# Side-chain replacements in a nanobody designed against a bacterial toxin

The target, a bacterial toxin: MGVFALTLAAKNDLRGIARFTEERWGRAQRLHYLKGLDETFKILADSPRLGNPCDYIEPDLRKHPFQSHVVFYNCRSEEEIQVIRVLHKNMDTQYRMLLRHSET

The starting nanobody, numbered sequentially rather than by an antibody scheme: QVQLVESGGGMVQPGGSLRLSCAASGFAIRRSMMHWVRRAPGKGPEWVSTIIVGLDFESYADSVEGRFTISRDNAKNTLYLQMNSLKPEDTALYYCAKDNGGSPSYGYAYWGQGTQVTVSS

Modelled complex:
Amino acid sequence: MGVFALTLAAKNDLRGIARFTEERWGRAQRLHYLKGLDETFKILADSPRLGNPCDYIEPDLRKHPFQSHVVFYNCRSEEEIQVIRVLHKNMDTQYRMLLRHSET
Amino acid sequence: QVQLVESGGGMVQPGGSLRLSCAASGFAIRRSMMHWVRRAPGKGPEWVSTIIVGLDFESYADSVEGRFTISRDNAKNTLYLQMNSLKPEDTALYYCAKDNGGSPSYGYAYWGQGTQVTVSS
């Protein structure tokens, strides 16, 4: 049983996703999508090495896809992760990671 | 075994406030998606609010947004509903529910017995 934590930037990413999905597809789909992200974070917390390494962005950073988004996280222990960002798969990852640094 | 026990209901005048509690046992709220649902006399169940505890994400029905606040205390394994600016149409039996892990609909596996809220002058 792993645990996960969200950075402030990741929480803000989720709020943006919630707003977009509600505007596009309604409240029920918003809840369904966020429930799917919660399940994904639990899976990654239970198996932190499941995501692909992306050291080219930051040391110890990993990524794992979920539908139209990519979950970026680091491993804090064998069963604990920190979710850094949740970005749309078409976004400029390096620029969005710089915004994370200004918001920590 | 999962158990949910609601409390905190009562009679209150329009404009008043109440805070409902839902004591959970047999599972950890911190890993759960939890709901408040209400049933007015002679009507079917109406979704009120949801919290995805791990995401710190709350959602509300349009009829209660801005007036009701869902929250929890993970240490006490307890869910709350703060109800402000109460109206006669809020009169109902209020239930907390644990999500069944499937659809985001009302298809919940576990319910409490409910706590009655009555708003009348």
């Amino acid at each position: 049983m792993g645990v996960f934590a969200l950075t402030l930037a990741a929480k803000n990413d989720l709020r943006g996703i919630a707003r977009f999905t509600e505007e596009r597809w309604g409240r029920a789909q918003r809840l369904h999508y966020l429930k799917g992200l919660d399940e994904t974070f639990k899976i990654l917390a239970d198996s932190p090495r499941l995501g692909n390494p992306c050291d080219y962005i930051e040391p110890d950073l990993r990524k794992h896809p979920f539908q139209s988004h990519v979950v970026f996280y680091n491993c804090r222990s064998e069963e604990e992760i920190q979710v850094i960002r949740v970005l749309h798969k078409n976004m400029d990852t390096q620029y969005r990671m710089l915004l994370r640094h200004s918001e920590t | 075994q999962v158990q949910l026990v609601e409390s905190g209901g009562g009679m209150v005048q329009p404009g008043g406030s109440l805070r409902l509690s839902c004591a959970a046992s047999g599972f950890a709220i911190r890993r759960s998606m939890m709901h408040w649902v209400r049933r007015a006399p002679g009507k079917g169940p109406e979704w009120v609010s949801t919290i995805i505890v791990g995401l710190d994400f709350e959602s509300y029905a349009d009829s209660v947004e801005g007036r009701f606040t869902i929250s929890r205390d993970n240490a006490k394994n307890t869910l709350y509903l703060q109800m402000n600016s109460l109206k006669p149409e809020d009169t109902a039996l209020y239930y907390c529910a644990k999500d069944n892990g499937g659809s985001p609909s009302y298809g919940y596996a576990y319910w409490g017995q409910g706590t009655q809220v009555t708003v009348s002058s």

Every structure and binding effect described here is predicted by computation, not measured.

Variant 1. Pro104, in the binder's CDR3 loop, has no lasting contact with the target. What does P104L do? Prediction: The replacement is computed to be harmless but brings no gain. Leucine also finds no steady partner, which probably explains why its larger hydrophobic surface makes no difference. The starting design remains the current lead.

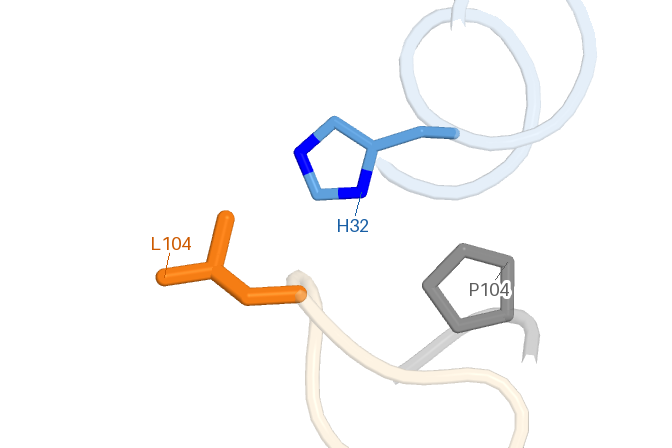
P104L near target His32, with the old binder laid onto the new pose, the old side chain in gray, the new one in orange and the target in blue. Throughout, dashed lines are the polar contacts of just the one model drawn; the discussion ignores those that don't recur across predictions.

Variant 2. Binder Arg31, in CDR1, rests against target Met1 and hydrogen-bonds to the backbone of target Gly2, while its own backbone bonds to target Lys42. How does R31Y fare? Prediction: The modelled interaction gets weaker, and the current lead stays. This variant cannot be placed on the target reliably, so the tyrosine's contacts are unknown. One possibility is that a rigid ring cannot reproduce arginine's hold on the start of the target chain.

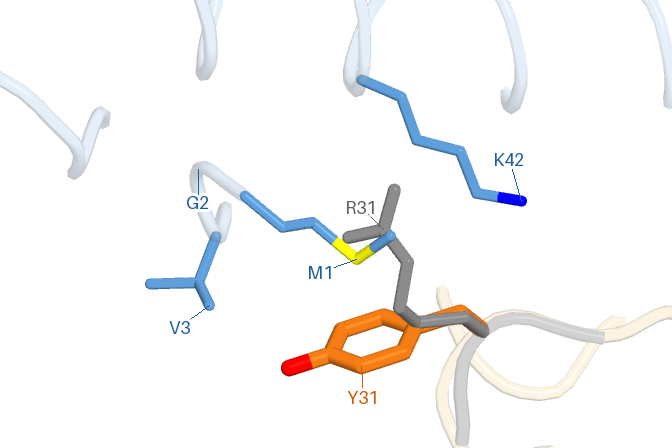
R31Y with target Met1, Gly2, Val3 and Lys42.

Variant 3. R31N puts a short, neutral amide in place of the same arginine, which reaches target Met1 and Gly2. What follows? Prediction: The replacement is predicted to be harmful and is dropped. The binding geometry is again uncertain. Asparagine can form hydrogen bonds, but it may be too short to cover the surface that arginine does.

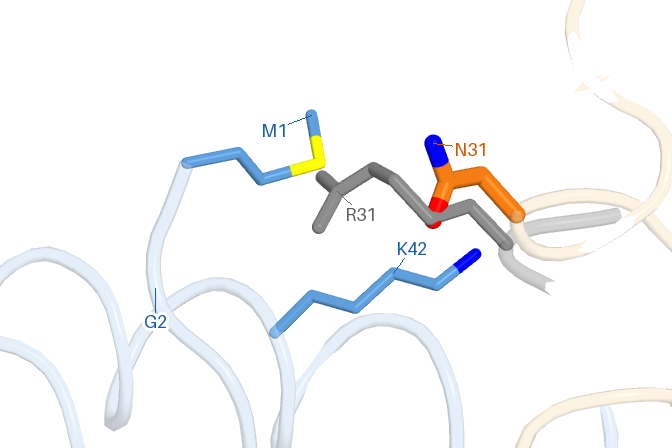
R31N with target Met1, Gly2 and Lys42.

Variant 4. Gly102 in the binder's CDR3 makes a backbone hydrogen bond to target Lys35. What is the effect of G102Y? Prediction: The modelled interaction is about as strong as before, so glycine stays. The tyrosine lies against target His32, but the bond to Lys35 is gone. The gain and the loss may roughly cancel.

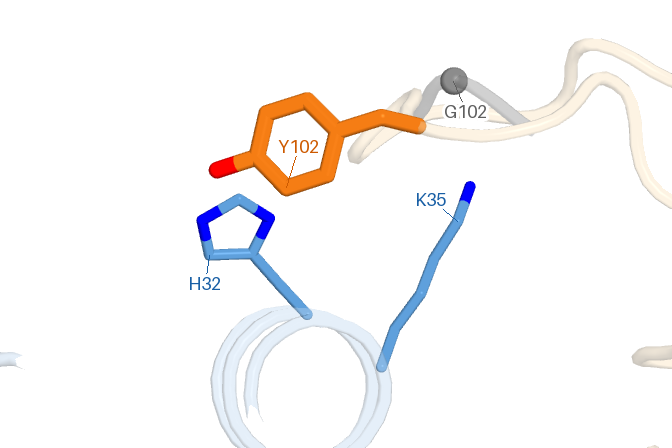
G102Y with target His32 and Lys35.

Variant 5. Neither Ser105 nor Tyr106 in the binder's CDR3 touches the target consistently. What happens with S105G+Y106P? Prediction: The modelled interface improves, and this variant becomes the current lead. The backbone of Gly105 hydrogen-bonds to target His32 and Lys35, while Pro106 grazes target Leu31 and Lys35. Glycine allows unusual backbone angles and proline restricts them, so together they may settle the loop against the target helix. Neither replacement can be credited alone.

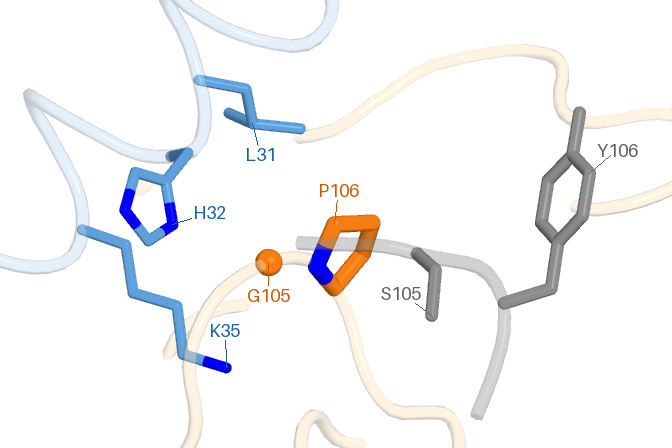
S105G+Y106P with target Leu31, His32 and Lys35, the old binder laid onto the new pose.

Variant 6. Binder Leu55, in CDR2, nestles among target Phe4, Leu14, Leu34, Asp38 and Phe41, and binder Pro104 now rests on target His32. How does L55F+P104Y compare with the current lead? Prediction: The pair is computed to be unfavorable and is not kept. Phe55 occupies the same largely hydrophobic pocket but meets target Leu6 instead of Phe4, and binder Ile52 loses contact with target Leu31. Tyr104 stays on His32 and adds a hydrogen bond to target Gln29. The ring at position 55 may fit less well than leucine, although either replacement could be responsible.

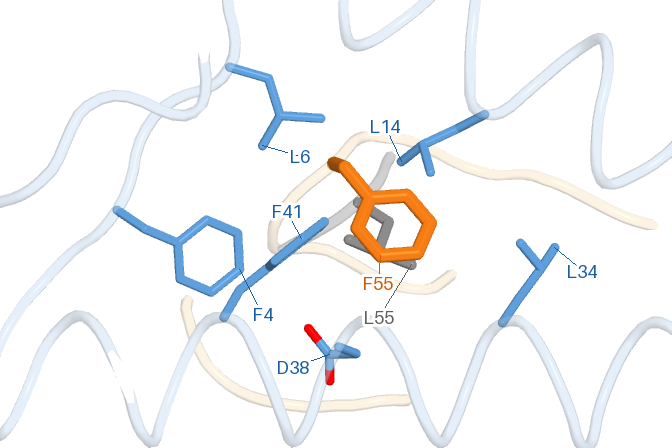
L55F with target Phe4, Leu6, Leu14, Leu34, Asp38 and Phe41.

Variant 7. L55V shortens the binder side chain that spans this pocket, from target Phe4 to Leu34 and Asp38. What is the result? Prediction: The modelled interface deteriorates, so leucine is retained. Valine still reaches target Phe4, Leu14 and Phe41 but not Leu34 or Asp38, and binder Ile52 again parts from target Leu31. Being hydrophobic seems insufficient here if the side chain leaves part of the pocket empty.

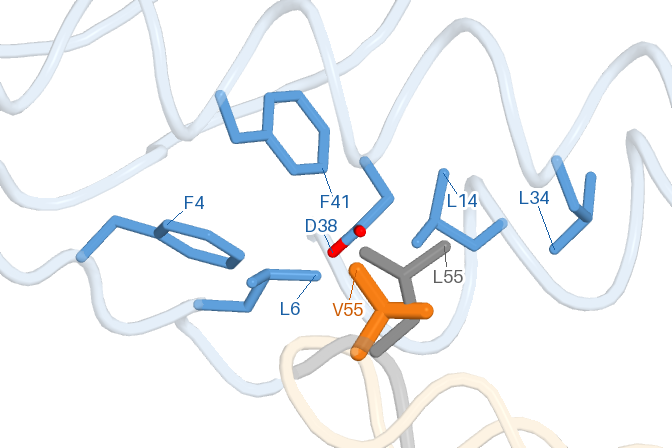
L55V amid target Phe4, Leu6, Leu14, Leu34, Asp38 and Phe41.

Variant 8. Gly107 in the binder's CDR3 only brushes target Lys35. What does G107S bring? Prediction: It is predicted to be helpful and joins the current lead. Serine's contact with Lys35 is just as faint, and binder Thr50 and Ile52 both lose their packing against target Leu31, so the contacts do not explain the gain. Serine might make the loop less flexible, but that is conjecture.

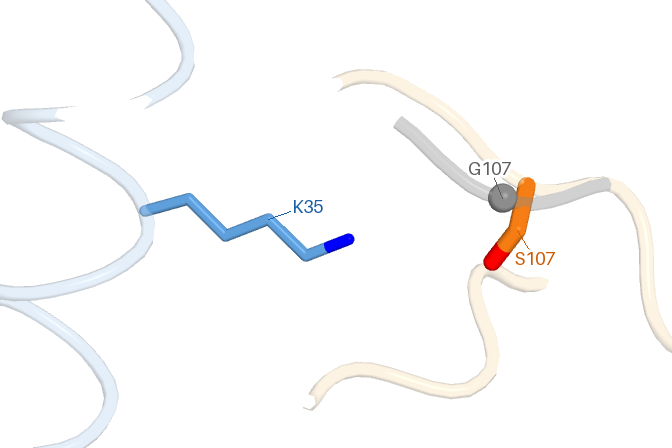
G107S beside target Lys35.

Variant 9. In the current lead, binder Arg31 keeps its links to target Met1, Gly2 and Lys42, and also lies against Lys42 and forms a salt bridge with target Asp46. How does R31W fare? Prediction: The modelled interaction is essentially unchanged, and arginine stays. Tryptophan preserves the backbone bond to Lys42 and trades the other contacts for packing against target Val3 and Phe4, while binder Thr50 regains target Leu31. Its broad ring system may repay the lost polar contacts in a way that tyrosine and asparagine do not, though those are tested on an earlier lead.

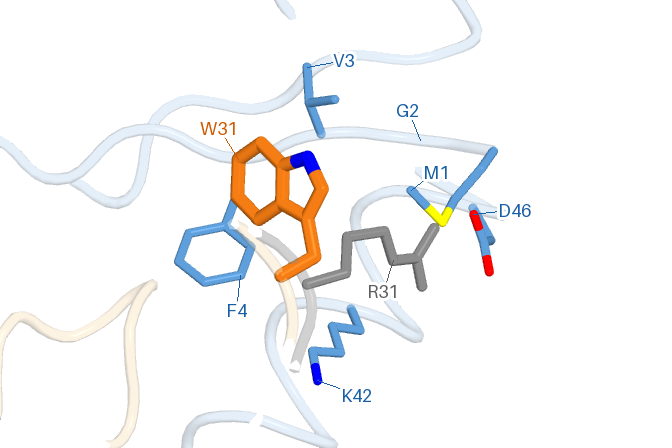
R31W with target Met1, Gly2, Val3, Phe4, Lys42 and Asp46.

Variant 10. Binder Ser59, in CDR2, hydrogen-bonds to target Arg30, and the backbone of binder Gly105 bonds to target Lys35. What comes of S59Y+G105N? Prediction: The modelled interaction gets much weaker, and both replacements are discarded. Tyr59 lies across target Arg30, Leu31 and Leu34 without serine's hydrogen bond, whereas Asn105 keeps the bond to Lys35. Binder Phe57 leaves Arg30 for target Leu14 and Arg15, and binder Gly102 loses a backbone bond to target Glu39. Tyrosine may crowd Phe57, or asparagine may strain CDR3; this variant cannot separate the two.

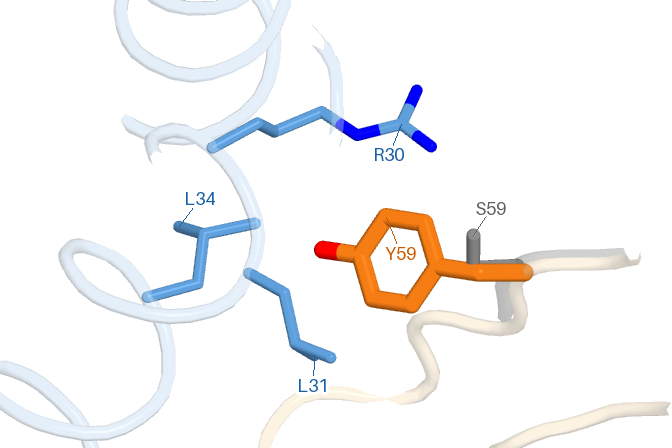
S59Y with target Arg30, Leu31 and Leu34.

Variant 11. The backbone of binder Gly102 now bonds to target Glu39 rather than Lys35. What does G102Y do in this setting? Prediction: It is computed to be neutral and is not adopted. The tyrosine gives up the Glu39 bond and merely skims target Lys35. With a different bond lost each time at no clear cost, this position appears to contribute little.

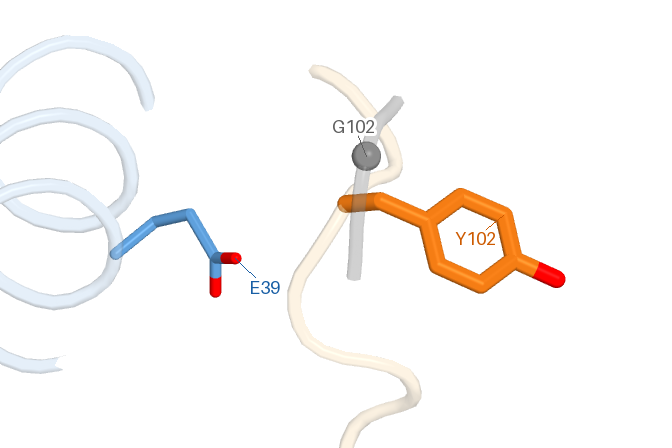
G102Y near target Glu39.

Variant 12. Ile52 in the binder's CDR2 sits against target Leu34 and Asp38. How does the design respond to I52Y? Prediction: The replacement is predicted to be very harmful, so isoleucine remains. No dependable arrangement of the complex emerges, leaving no new contacts to interpret. Because Ile52 shares its target partners with binder Leu55, a long aromatic side chain may have no room at the pocket's edge.

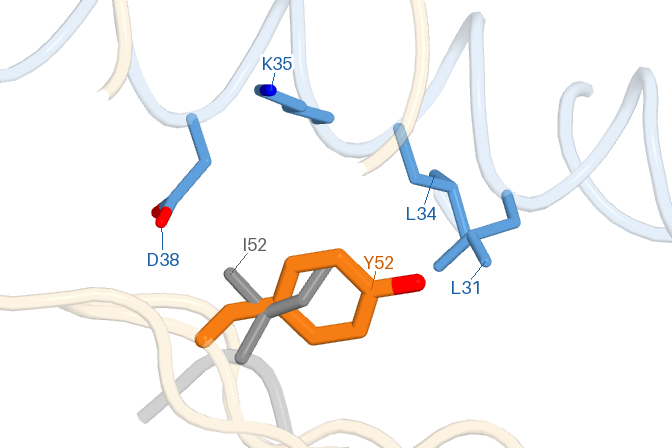
I52Y with target Leu31, Leu34, Lys35 and Asp38.

Variant 13. Met33 in the binder's CDR1 leans on target Leu31 and Lys35. What is the effect of M33I? Prediction: The modelled interaction gets stronger, and the replacement is carried into the current lead. Ile33 retains only the Lys35 contact, while binder Phe57 gains one with target Ala18. Binder Arg31 loses its packing against target Lys42 and its salt bridge to Asp46, and binder Gly102 loses its bond to target Glu39. These changes offer no clear explanation, though a stiffer, branched side chain may seat the neighboring loops better.

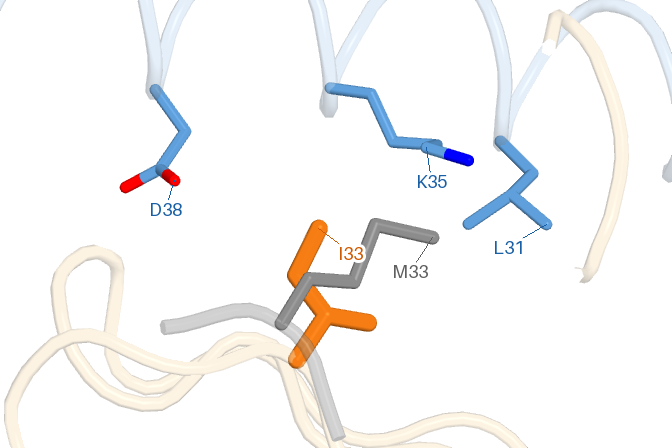
M33I with target Leu31, Lys35 and Asp38.

Variant 14. Binder Thr50, in CDR2, makes only glancing contact with target Leu31, and binder Pro104 rests on target His32. What happens with T50W+P104T? Prediction: The modelled interface deteriorates sharply, and the current lead stands. The binder shifts on the target, so that Trp50 meets target Phe4, Leu6 and Phe41 and hydrogen-bonds to Asp38, while Thr104 just reaches target Arg76. Binder Phe57 loses target Arg30, and binder Ser103 loses its backbone bond to target Lys35. Tryptophan may be too bulky for the original arrangement, but removing the proline could also contribute.

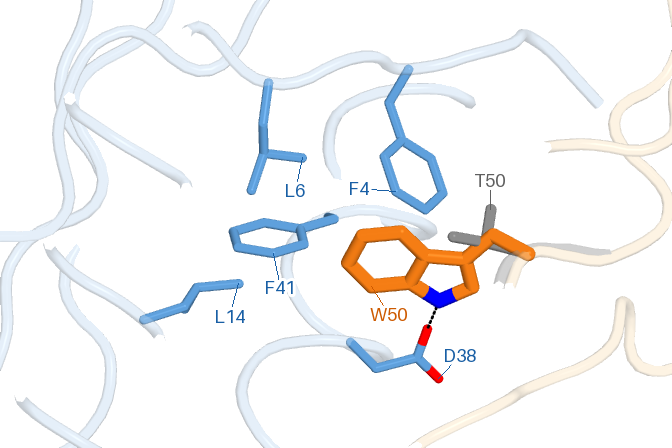
T50W with target Phe4, Leu6, Leu14, Asp38 and Phe41, the old binder laid onto the new pose.

Variant 15. Binder Leu55 still contacts target Phe4, Leu14, Leu34, Asp38 and Phe41. What does L55Y do? Prediction: It is computed to be strongly unfavorable and is rejected. Like phenylalanine, tyrosine exchanges target Phe4 for Leu6. It also hydrogen-bonds to the backbone of target Leu34, and binder Arg31 recovers its packing against target Lys42 and its salt bridge to Asp46. Fitting a large ring and a polar hydroxyl into this pocket probably costs more than those contacts return. Together with the valine result, this suggests a site sized for leucine.

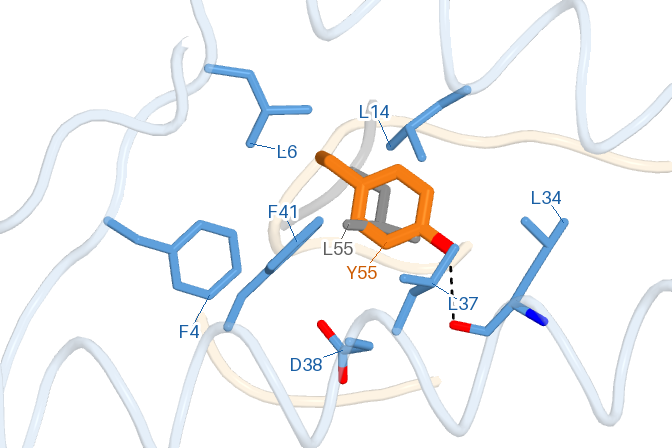
L55Y amid target Phe4, Leu6, Leu14, Leu34, Leu37, Asp38 and Phe41.

Variant 16. T50F places an aromatic ring where binder Thr50 lightly touches target Leu31. How does it compare? Prediction: The replacement is predicted to be harmless, with no advantage, so threonine stays. Phe50 makes fuller contact with Leu31. There seems to be room for a ring of this size, but little reward for the extra packing.

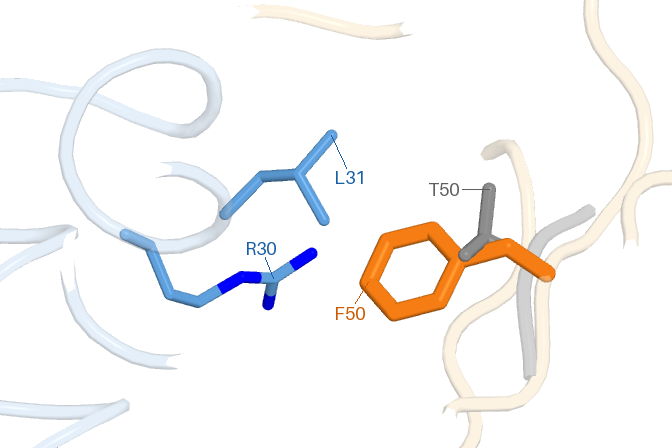
T50F with target Arg30 and Leu31.

Variant 17. Gly101 in the binder's CDR3 has a faint contact with target Lys35. What follows from G101P? Prediction: The modelled interaction holds steady, and the current lead is unchanged. Proline grazes target Lys35 and Glu39. Binder Glu65 gains a salt bridge to target Arg27, and the backbones of binder Asn100 and Pro104 gain hydrogen bonds to target Lys35 and His32, respectively. Why these additions bring no net benefit is not evident from the contacts.

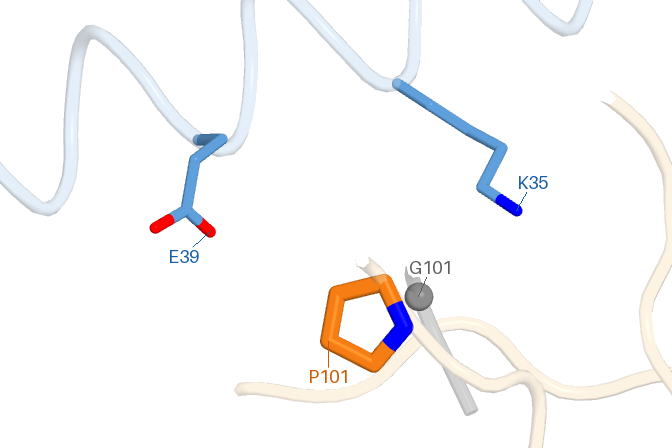
G101P with target Lys35 and Glu39.

Variant 18. Phe57 in the binder's CDR2 covers target Ala18, Arg30 and Leu34. How does F57L fare? Prediction: It is computed to make little difference, and phenylalanine is kept. Leucine holds on to Leu34 and meets target Leu14 and Arg15 in place of the others, while the backbone of binder Glu58 gains a hydrogen bond to target Arg30. This patch appears to accept more than one hydrophobic shape.

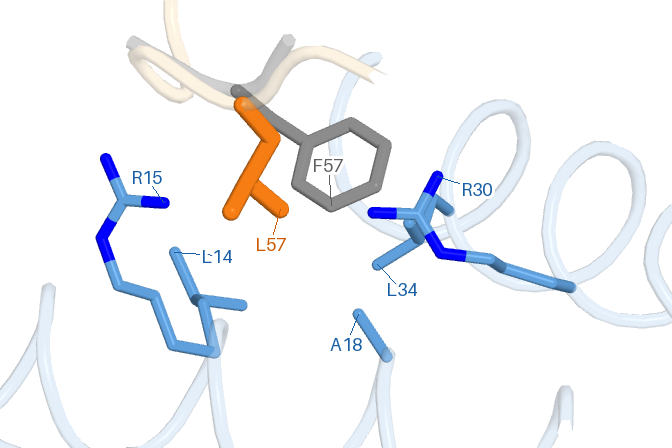
F57L with target Leu14, Arg15, Ala18, Arg30 and Leu34.

The best design overall is variant 13, which carries M33I+S105G+Y106P+G107S. Its interface is modelled with confidence, and its predicted interaction is far stronger than that of the starting nanobody.

Its sequence is: QVQLVESGGGMVQPGGSLRLSCAASGFAIRRSIMHWVRRAPGKGPEWVSTIIVGLDFESYADSVEGRFTISRDNAKNTLYLQMNSLKPEDTALYYCAKDNGGSPGPSYAYWGQGTQVTVSS

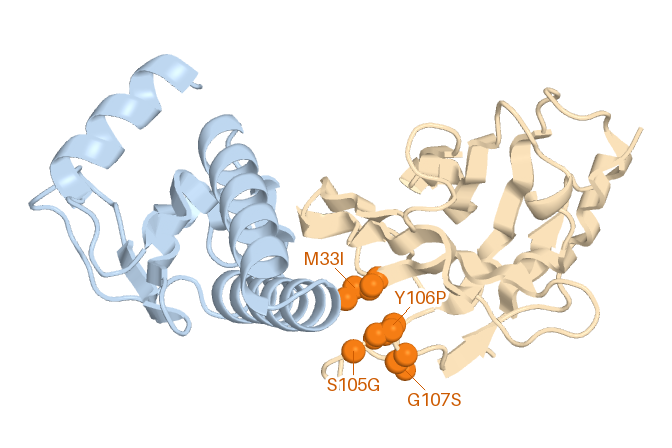
The whole final complex, with the target in pale blue, the binder in pale orange and the side chains that differ from the start as orange spheres.

Against this target, the predictions favor a hydrophobic CDR2 with closely matched side-chain sizes. Binder Leu55 fills the pocket formed by target Phe4, Leu14, Leu34, Asp38 and Phe41, with binder Ile52 alongside and either phenylalanine or leucine at position 57. Around this core, acidic and polar binder residues meet the target's positive charges: Asp56 pairs with target Lys11, Ser59 with target Arg30, framework Asp62 with target Arg27, and Asp99 with target Lys35. The aspartates are never replaced, so their importance is inferred from contacts alone.

In the binder's CDR1, the predictions prefer isoleucine to methionine at position 33 and accept arginine or tryptophan at 31. In CDR3 they favor Gly105 and Pro106 together, followed by Ser107, in a loop that offers backbone hydrogen bonds to target Lys35 and lays its prolines against target Leu31 and His32.

The predictions argue against valine or tyrosine at binder position 55, tyrosine at 52, and tyrosine or asparagine at 31. They also disfavor L55F+P104Y, S59Y+G105N and T50W+P104T as pairs. A close fit in the pocket and a suitable loop shape appear to matter more than added bulk or extra contacts.